# Computational notebook: a 92-residue minibinder against a colicin D immunity domain protein

The target is a colicin D immunity protein domain-containing protein from Companilactobacillus.

Target sequence: MIINEVLNSEEINFLEEHISNVNYNRELTSDEFEDFYSKVEDLYTLQGFDESYDLNDIGKAAEPIIDKLAKY

Starting binder sequence: SKYSREERKRLLREFEREYGKDPREAVMKAMKEIRGKKYSLEELKELLEEAKAVYEAFAEENGVSLDSSKKSLYRNLVGFVKRLVEKAERNQ

A model of the two together, with the target as the first chain:
């Protein structure tokens, strides 16, 4: 799986602001993809919600990315 | 709340038994499992009430300020299920 073929540039720019050491243009192994996906889930879970149970800006950006990646 | 104090404690113990006692591990496992299943709107509403009960029980046992990041994890599980309810309502 090559992330840049699945996600658009806005989504990749967002991820680059929050996750380091990811190659978006190279074929990932299954283990590399699972590791990447886990980091996106961590971002969403740890930083994606406010005290009223609602998505904040990070959560609004991360949720559609997770939904796209969950297929793979 | 829909649940008594003792019922919330029981729900927390059942959650911990199924997903683990470490809040990050447990919440992440629960979110992944819930994301991988299909639920009716009514089932999602029940899950939302259960997630709130688990969060309330965890917060009560750990006090006001013991570990706000761990309380945030259980609170964010509530937020996640709430998002699923909202999406299901939008798609009806």
């Amino acid at each position: 799986m090559i992330i840049n073929e699945v996600l658009n540039s806005e989504e990749i720019n967002f991820l680059e602001e929050h996750i380091s050491n990811v190659n978006y243009n190279r074929e990932l192994t299954s283990d590399e993809f699972e590791d990447f996906y886990s980091k996106v889930e961590d971002l969403y879970t740890l930083q994606g919600f406010d005290e009223s149970y609602d998505l904040n800006d990070i959560g609004k950006a991360a949720e559609p990315i997770i939904d796209k990646l969950a297929k793979y | 709340s829909k649940y008594s104090r003792e019922e919330r404690k029981r729900l927390l113990r059942e959650f911990e038994r199924e997903y683990g006692k470490d809040p990050r591990e447990a919440v992440m496992k629960a979110m992944k499992e819930i994301r991988g299943k299909k639920y009716s709107l009514e089932e999602l509403k029940e899950l939302l009430e259960e997630a709130k009960a688990v969060y309330e029980a965890f917060a009560e046992e750990n006090g006001v300020s013991l570990d706000s990041s761990k309380k945030s994890l259980y609170r964010n599980l509530v937020g996640f299920v709430k998002r699923l309810v909202e999406k299901a309502e939008r798609n009806q």

Everything below, structures and outcomes alike, is computed from predicted interfaces; nothing has been measured at the bench.

## The site

The binder is modelled against an acidic patch of the target. Target helices supply E41, D42, Y44, T45, L46, E63, I66 and D67, and a loop supplies F49, D50, E51, Y53, D54 and L55. The surface therefore mixes negative charge with aromatic and greasy side chains.

The starting binder meets it mainly with helices 2 and 5. On helix 2, R24 and R35 form salt bridges with target D42 and E41, while M28 and M31 pack on T45. On helix 5, L73 packs on L46, N76 hydrogen-bonds to the backbone of T45, R75 and V78 lie against Y53, F80 covers Y44, and R83 pairs with E63. K82 and K87 pair with D54 and D67. Y55, on helix 3, adds a contact with Y53.

Each design below is compared with the parent, the best design so far.

## M28V

Design 1 shortens M28, on helix 2, to valine. By the score it is level with the parent, which stays in place. Methionine packs on target D42 and T45; valine only grazes them. Elsewhere, binder K32 gains a salt bridge with E41, and K87 gains packing and a salt bridge with E63. These new charge pairs may offset the lost packing.

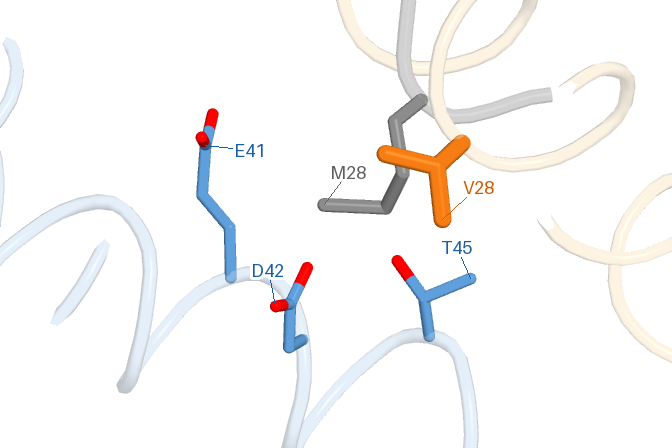
M28V, with the old side chain in gray, the new one in orange and target residues E41, D42 and T45 in blue. The close-ups each come from a single predicted structure, whose polar contacts are dashed; a bond that most other predictions lack is treated as absent in the text.

## N76Y

Design 2 puts tyrosine in place of N76, on helix 5. It is far inferior by the score, and the parent is kept. In the parent, N76 hydrogen-bonds to the backbone of target T45 and packs on F49. With tyrosine, the model finds no placement it can trust, so no new contacts can be read. The much larger side chain probably does not fit where asparagine did.

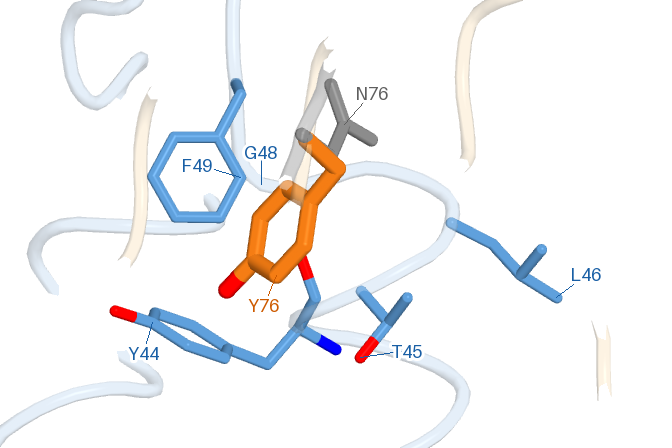
N76Y, with the variant laid onto the earlier design's pose, near target residues Y44, T45, L46, G48 and F49.

## L73M

Design 3 exchanges L73, on helix 5, for methionine. The two designs are indistinguishable by the score, and the parent does not change. Leucine packs on target L46, and so does methionine. K87 also gains packing and a salt bridge with E63, without a visible benefit in rank. One nonpolar side chain replaces another here, which likely explains the small effect.

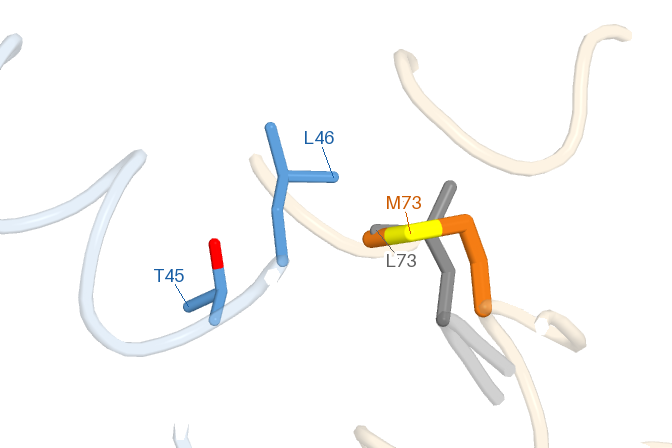
L73M, shown with target residues T45 and L46.

## R24Q

Design 4 replaces R24, on helix 2, with glutamine, removing a positive charge. The score again shows no real difference, so the parent remains. Arginine's salt bridge with target D42 disappears, and glutamine packs on L46 instead. K32 meanwhile gains a salt bridge with E41. That new pair may make up for the charge lost at position 24.

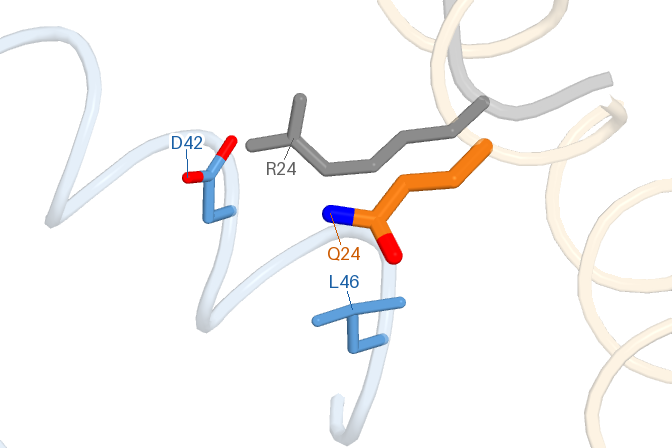
R24Q, shown with target residues D42 and L46.

## V27Y/M28L

Design 5 makes two neighboring substitutions on helix 2, V27Y and M28L. The pair is far inferior by the score, and the parent stands. V27 has no steady contact with the target, whereas M28 packs on D42 and T45. The model places the variant without confidence, so its contacts explain nothing. Since the substitutions arrive together, the loss cannot be assigned to either, though tyrosine is a large addition to a place that previously held a small side chain.

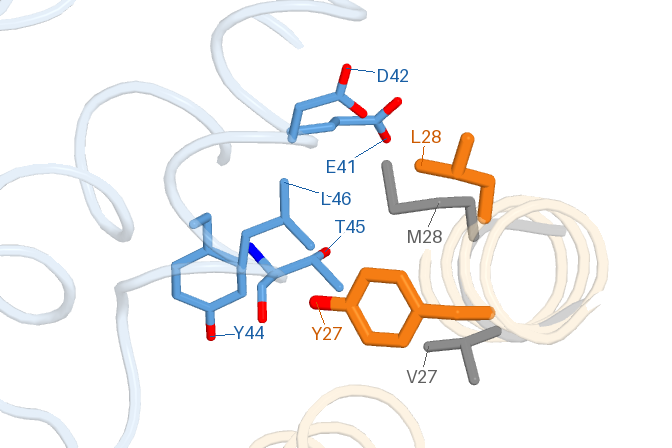
V27Y/M28L, with the variant laid onto the earlier design's pose, near target residues E41, D42, Y44, T45 and L46.

## G79M

Design 6 gives G79, on helix 5, a methionine side chain. It ranks far inferior by the score and is not carried forward. Glycine makes only slight contact with target F49 and Y53. Once methionine is there, the predicted placement is no longer reliable. Glycine has no side chain, so the likeliest reason is that methionine needs room this close-packed spot lacks.

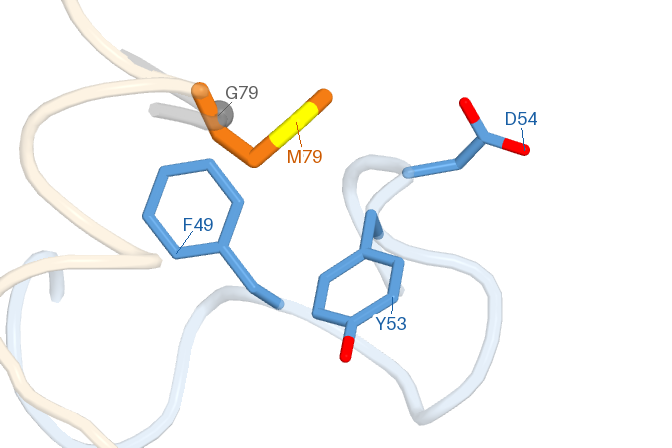
G79M, shown with target residues F49, Y53 and D54.

## R83N

Design 7 turns R83, on helix 5, into asparagine. It is inferior by the score, and the parent is retained. Arginine packs on target L55 and forms a salt bridge with E63. Asparagine keeps the L55 contact but has only a hydrogen bond to E63. F80 gains packing on F49, and K87 gains a salt bridge with E63, yet the design still falls behind. A neutral side chain probably answers the acidic E63 less well than a positive one.

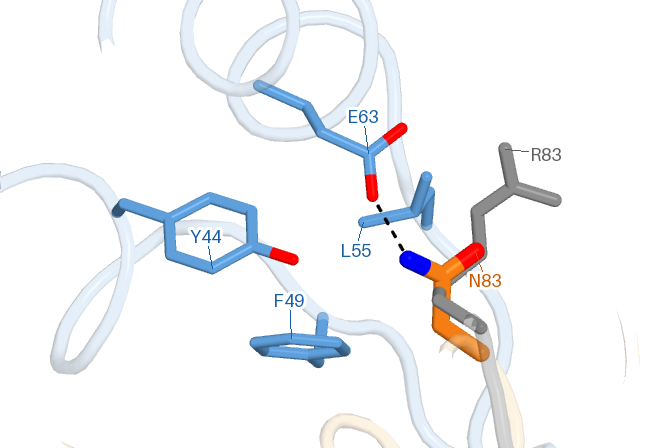
R83N, shown with target residues Y44, F49, L55 and E63.

## M28F/R83P

Design 8 combines M28F on helix 2 with R83P on helix 5. The combination is far inferior by the score, leaving the parent unchanged. Before the change, M28 packs on target D42 and T45, and R83 packs on L55 and pairs with E63. Afterward there is no dependable placement to inspect. Proline is known to disrupt helices and also removes the charge facing E63, but M28F could contribute too, and this design does not separate them.

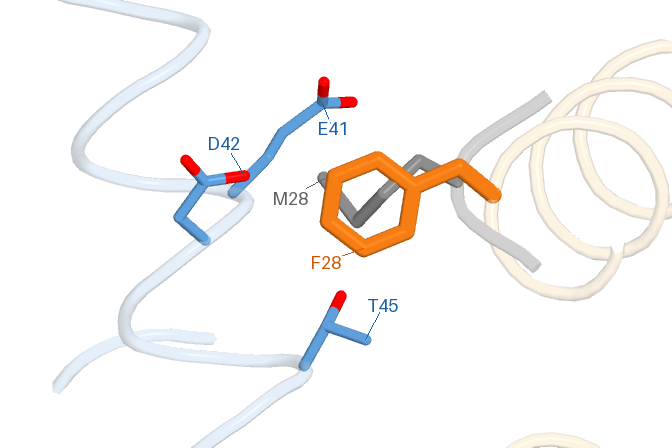
The M28F substitution of this design, shown with target residues E41, D42 and T45.

## Y55M/V78F

Design 9 changes Y55 on helix 3 to methionine and V78 on helix 5 to phenylalanine. It is superior by the score and becomes the new parent. Both original residues pack on target Y53, and both replacements still do. K32 also gains a salt bridge with E41. Phenylalanine offers a larger, aromatic face to Y53, a plausible source of the gain, but neither substitution is tested alone, so the credit stays shared.

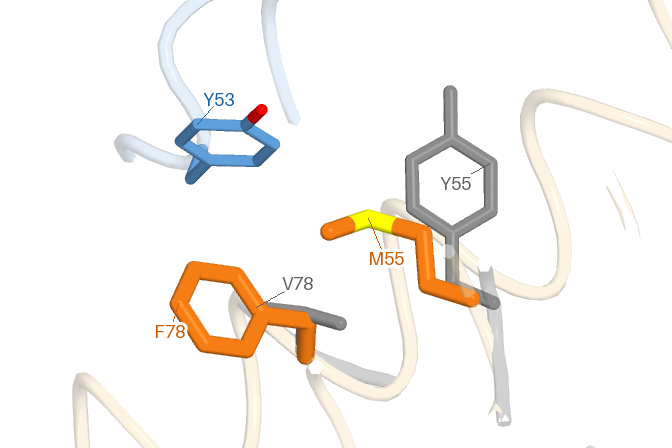
Y55M/V78F, shown with target residue Y53.

## R35H

Design 10 starts from the parent carrying M55 and F78, and substitutes histidine for R35 on helix 2. It is far inferior by the score, so that parent remains. Arginine packs on target E41 and I66 and forms a salt bridge with E41. Histidine keeps only the I66 packing, and M28 loses its contact with T45. Histidine is shorter and mostly uncharged at neutral pH, which likely leaves E41 without its partner.

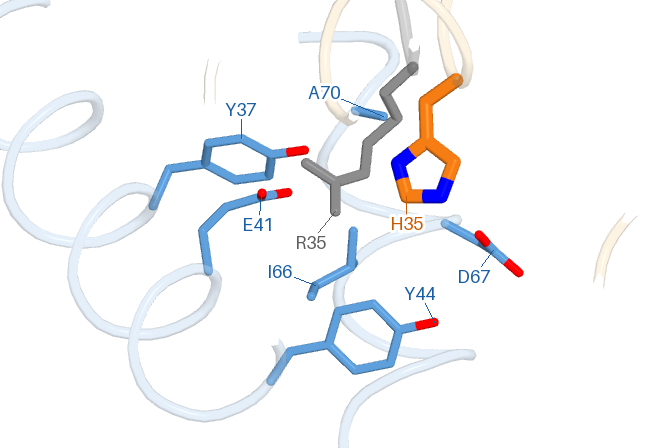
R35H, shown with target residues Y37, E41, Y44, I66, D67 and A70.

## G79I/R83W

Design 11 places isoleucine at G79 and tryptophan at R83, both on helix 5. By the score it is far inferior, and the parent holds. G79 makes slight contact with target F49 and Y53, while R83 packs on L55 and pairs with E63. The variant has no placement the model supports. Added bulk at 79 and lost charge at 83 are both plausible causes, and they cannot be told apart here.

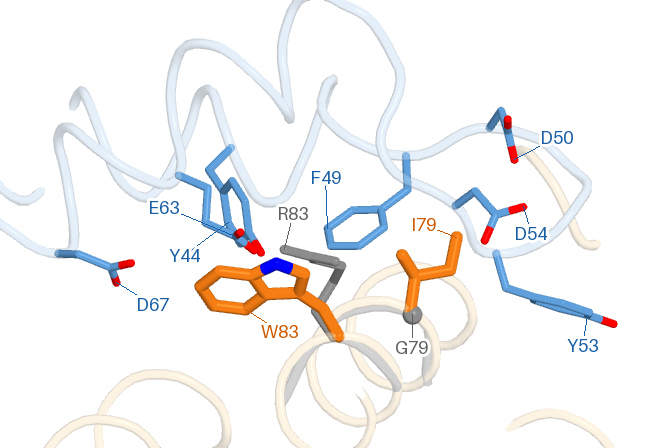
G79I/R83W, with the variant laid onto the earlier design's pose, near target residues Y44, F49, D50, Y53, D54, E63 and D67.

## M28V, on the newer parent

Design 12 repeats M28V, now alongside M55 and F78. This time it is superior by the score and becomes the parent. Methionine packs on target D42 and T45; valine touches those two and L46 only lightly. The contacts therefore do not explain the gain. The same substitution was level on the starting design, so its value may depend on the surrounding sequence.

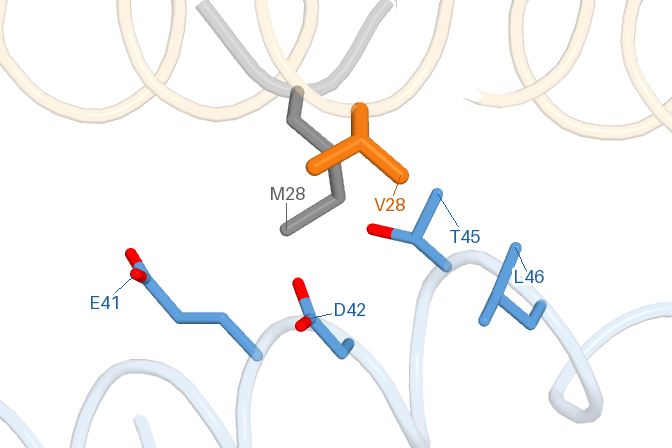
M28V on the newer parent, shown with target residues E41, D42, T45 and L46.

## R75I/R83Y

Design 13 swaps two helix 5 arginines, R75 for isoleucine and R83 for tyrosine. It is far inferior by the score, and the parent carrying V28 stays. R75 packs on target E51 and Y53; isoleucine retains only Y53. Y83 packs on L55 and E63 and hydrogen-bonds to E63, replacing a salt bridge. L73 gains packing on L46. The design gives up two positive charges near acidic residues, a likely cost, though the share of each is unknown.

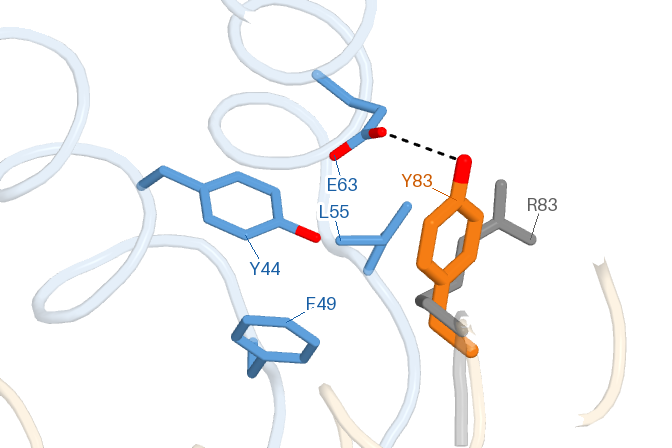
The R83Y substitution of this design, shown with target residues Y44, F49, L55 and E63.

## R75F

Design 14 tests phenylalanine alone at R75. The result is far inferior by the score, and the parent is unchanged. Arginine packs on target E51 and Y53, while phenylalanine packs on D50, E51 and Y53. More neighbors do not rescue it. An uncharged aromatic ring is probably a poor match for the two acidic residues beside it.

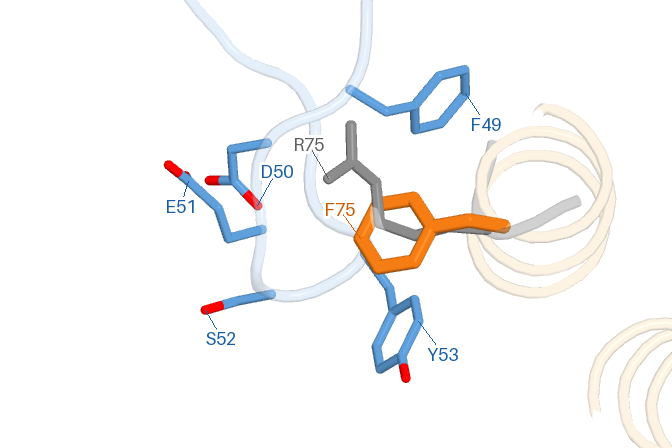
R75F, shown with target residues F49, D50, E51, S52 and Y53.

## N76H/F78W

Design 15 joins N76H and F78W on helix 5. It is far inferior by the score and is set aside. In the parent, N76 hydrogen-bonds to the backbone of target T45 and packs on F49, and F78 packs on Y53. In the variant, H76 packs on Y44, T45 and I66, while W78 has no steady target contact. The whole binder also sits differently, so the loss cannot be traced to one residue.

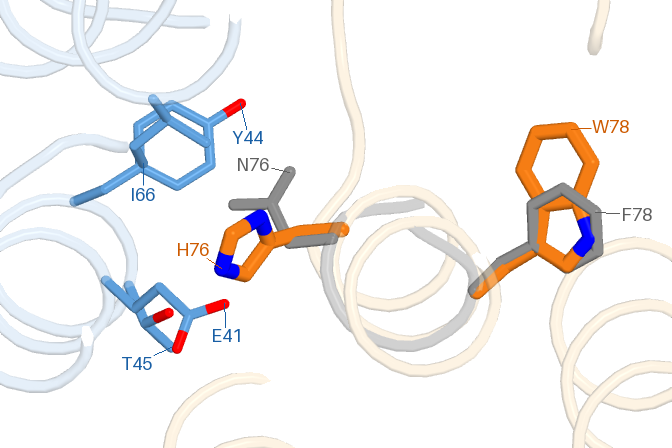
N76H/F78W, with the old binder laid onto the new pose, near target residues E41, Y44, T45 and I66.

## V28R

Design 16 changes V28, on helix 2, to arginine. It is inferior by the score, so valine stays. Valine only brushes target D42, T45 and L46, whereas arginine forms a salt bridge with D42. Around it, M31 loses packing on Y44, and R35 trades packing on E41 for packing on I66. The larger, charged side chain may disturb these neighbors by more than its new salt bridge returns.

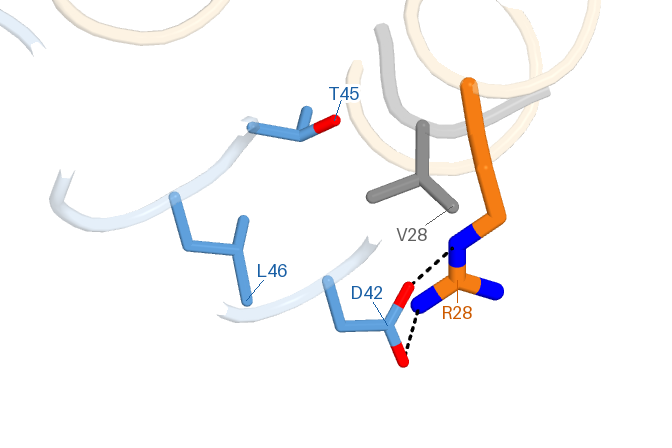
V28R, shown with target residues D42, T45 and L46.

## R75K

Design 17 replaces R75, on helix 5, with lysine. It is superior by the score and becomes the parent. Arginine packs on target E51 and Y53; lysine packs on both and on D50, and hydrogen-bonds to the backbone of F49. V28 also gains packing on L46. Lysine keeps the positive charge beside the acidic loop, and the added hydrogen bond is a plausible reason it outranks arginine.

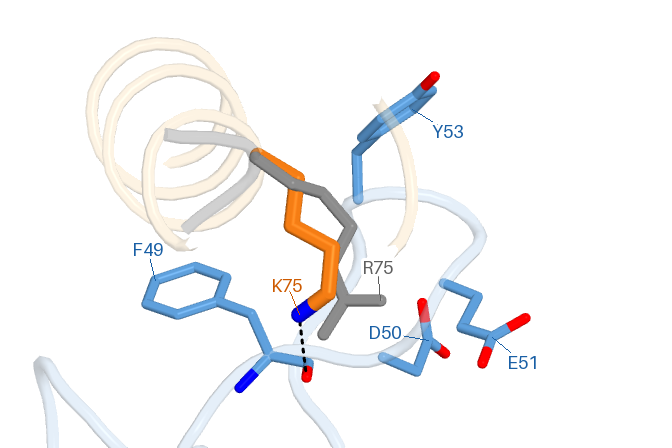
R75K, shown with target residues F49, D50, E51 and Y53.

## R83A

Design 18 cuts R83, on helix 5, back to alanine. It is far inferior by the score, and the parent is kept. Arginine packs on target L55 and forms a salt bridge with E63; alanine has no steady contact with the target. K32 also loses its salt bridge with E41. Losing both the reach and the charge of arginine likely accounts for much of the drop.

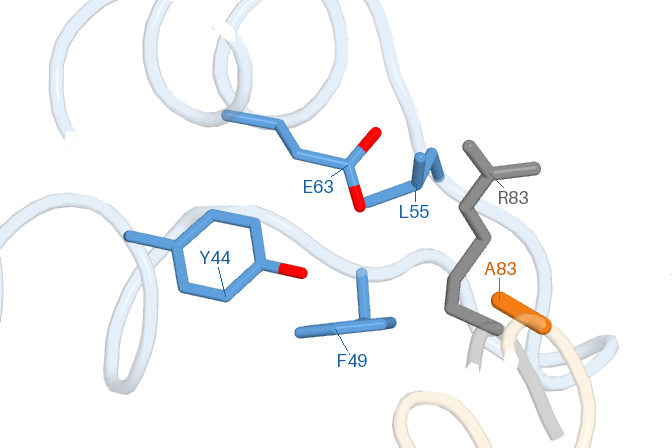
R83A, shown with target residues Y44, F49, L55 and E63.

## The best design

The overall best is the design completed by R75K. It carries M28V, Y55M, R75K and V78F, and is far superior to the starting design by the score. Its interface is predicted with confidence, though real binding remains unknown.

Final binder sequence: SKYSREERKRLLREFEREYGKDPREAVVKAMKEIRGKKYSLEELKELLEEAKAVMEAFAEENGVSLDSSKKSLYKNLFGFVKRLVEKAERNQ

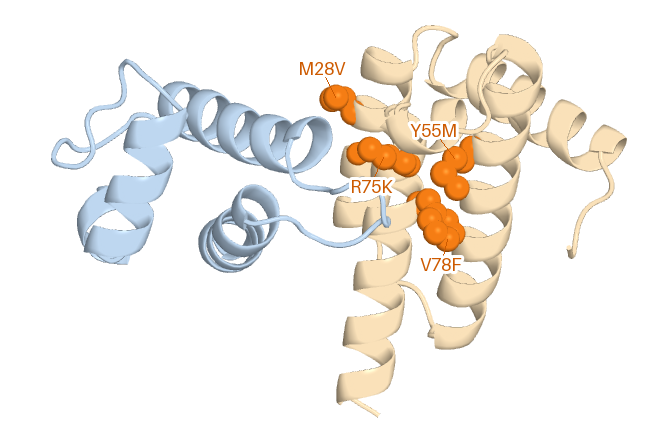
The whole final complex, with the target in pale blue, the binder in pale orange, and the side chains that differ from the start as orange spheres.

## What this target wants from a binder

The predictions favor a binder that answers the target's acidic residues with well-placed positive charge and fills the spaces between with nonpolar side chains of the right size.

Position 83 gives the most consistent lesson. Arginine reaches both L55 and E63, and no replacement matches it. Asparagine and alanine fall behind on their own; proline, tryptophan and tyrosine do so only in company with other substitutions. Arginine at 35, paired with E41, also looks important, although histidine is the only alternative tried. At 75, beside D50 and E51, a positive side chain is favored, lysine above arginine. Phenylalanine fails there alone, and isoleucine fails in a pair.

Charge is not useful everywhere. R24 can become glutamine without a change in rank, and arginine at 28 is inferior despite gaining a salt bridge with D42. Position 28 seems to suit a modest nonpolar side chain: valine is level in one background and superior in another. Leucine and phenylalanine appear there only in poor combinations, so their own effects remain open.

Nonpolar contacts matter too. Position 73 accepts leucine or methionine against L46. Methionine at 55 and phenylalanine at 78 are favored together against Y53, with their separate contributions unresolved.

Finally, the predictions advise against bulk where helix 5 sits close to the target. Asparagine at 76, bonded to the backbone of T45, is best left alone: tyrosine fails there, and histidine fails alongside another change. Glycine at 79 is also best kept, since methionine fails alone and isoleucine fails in a pair.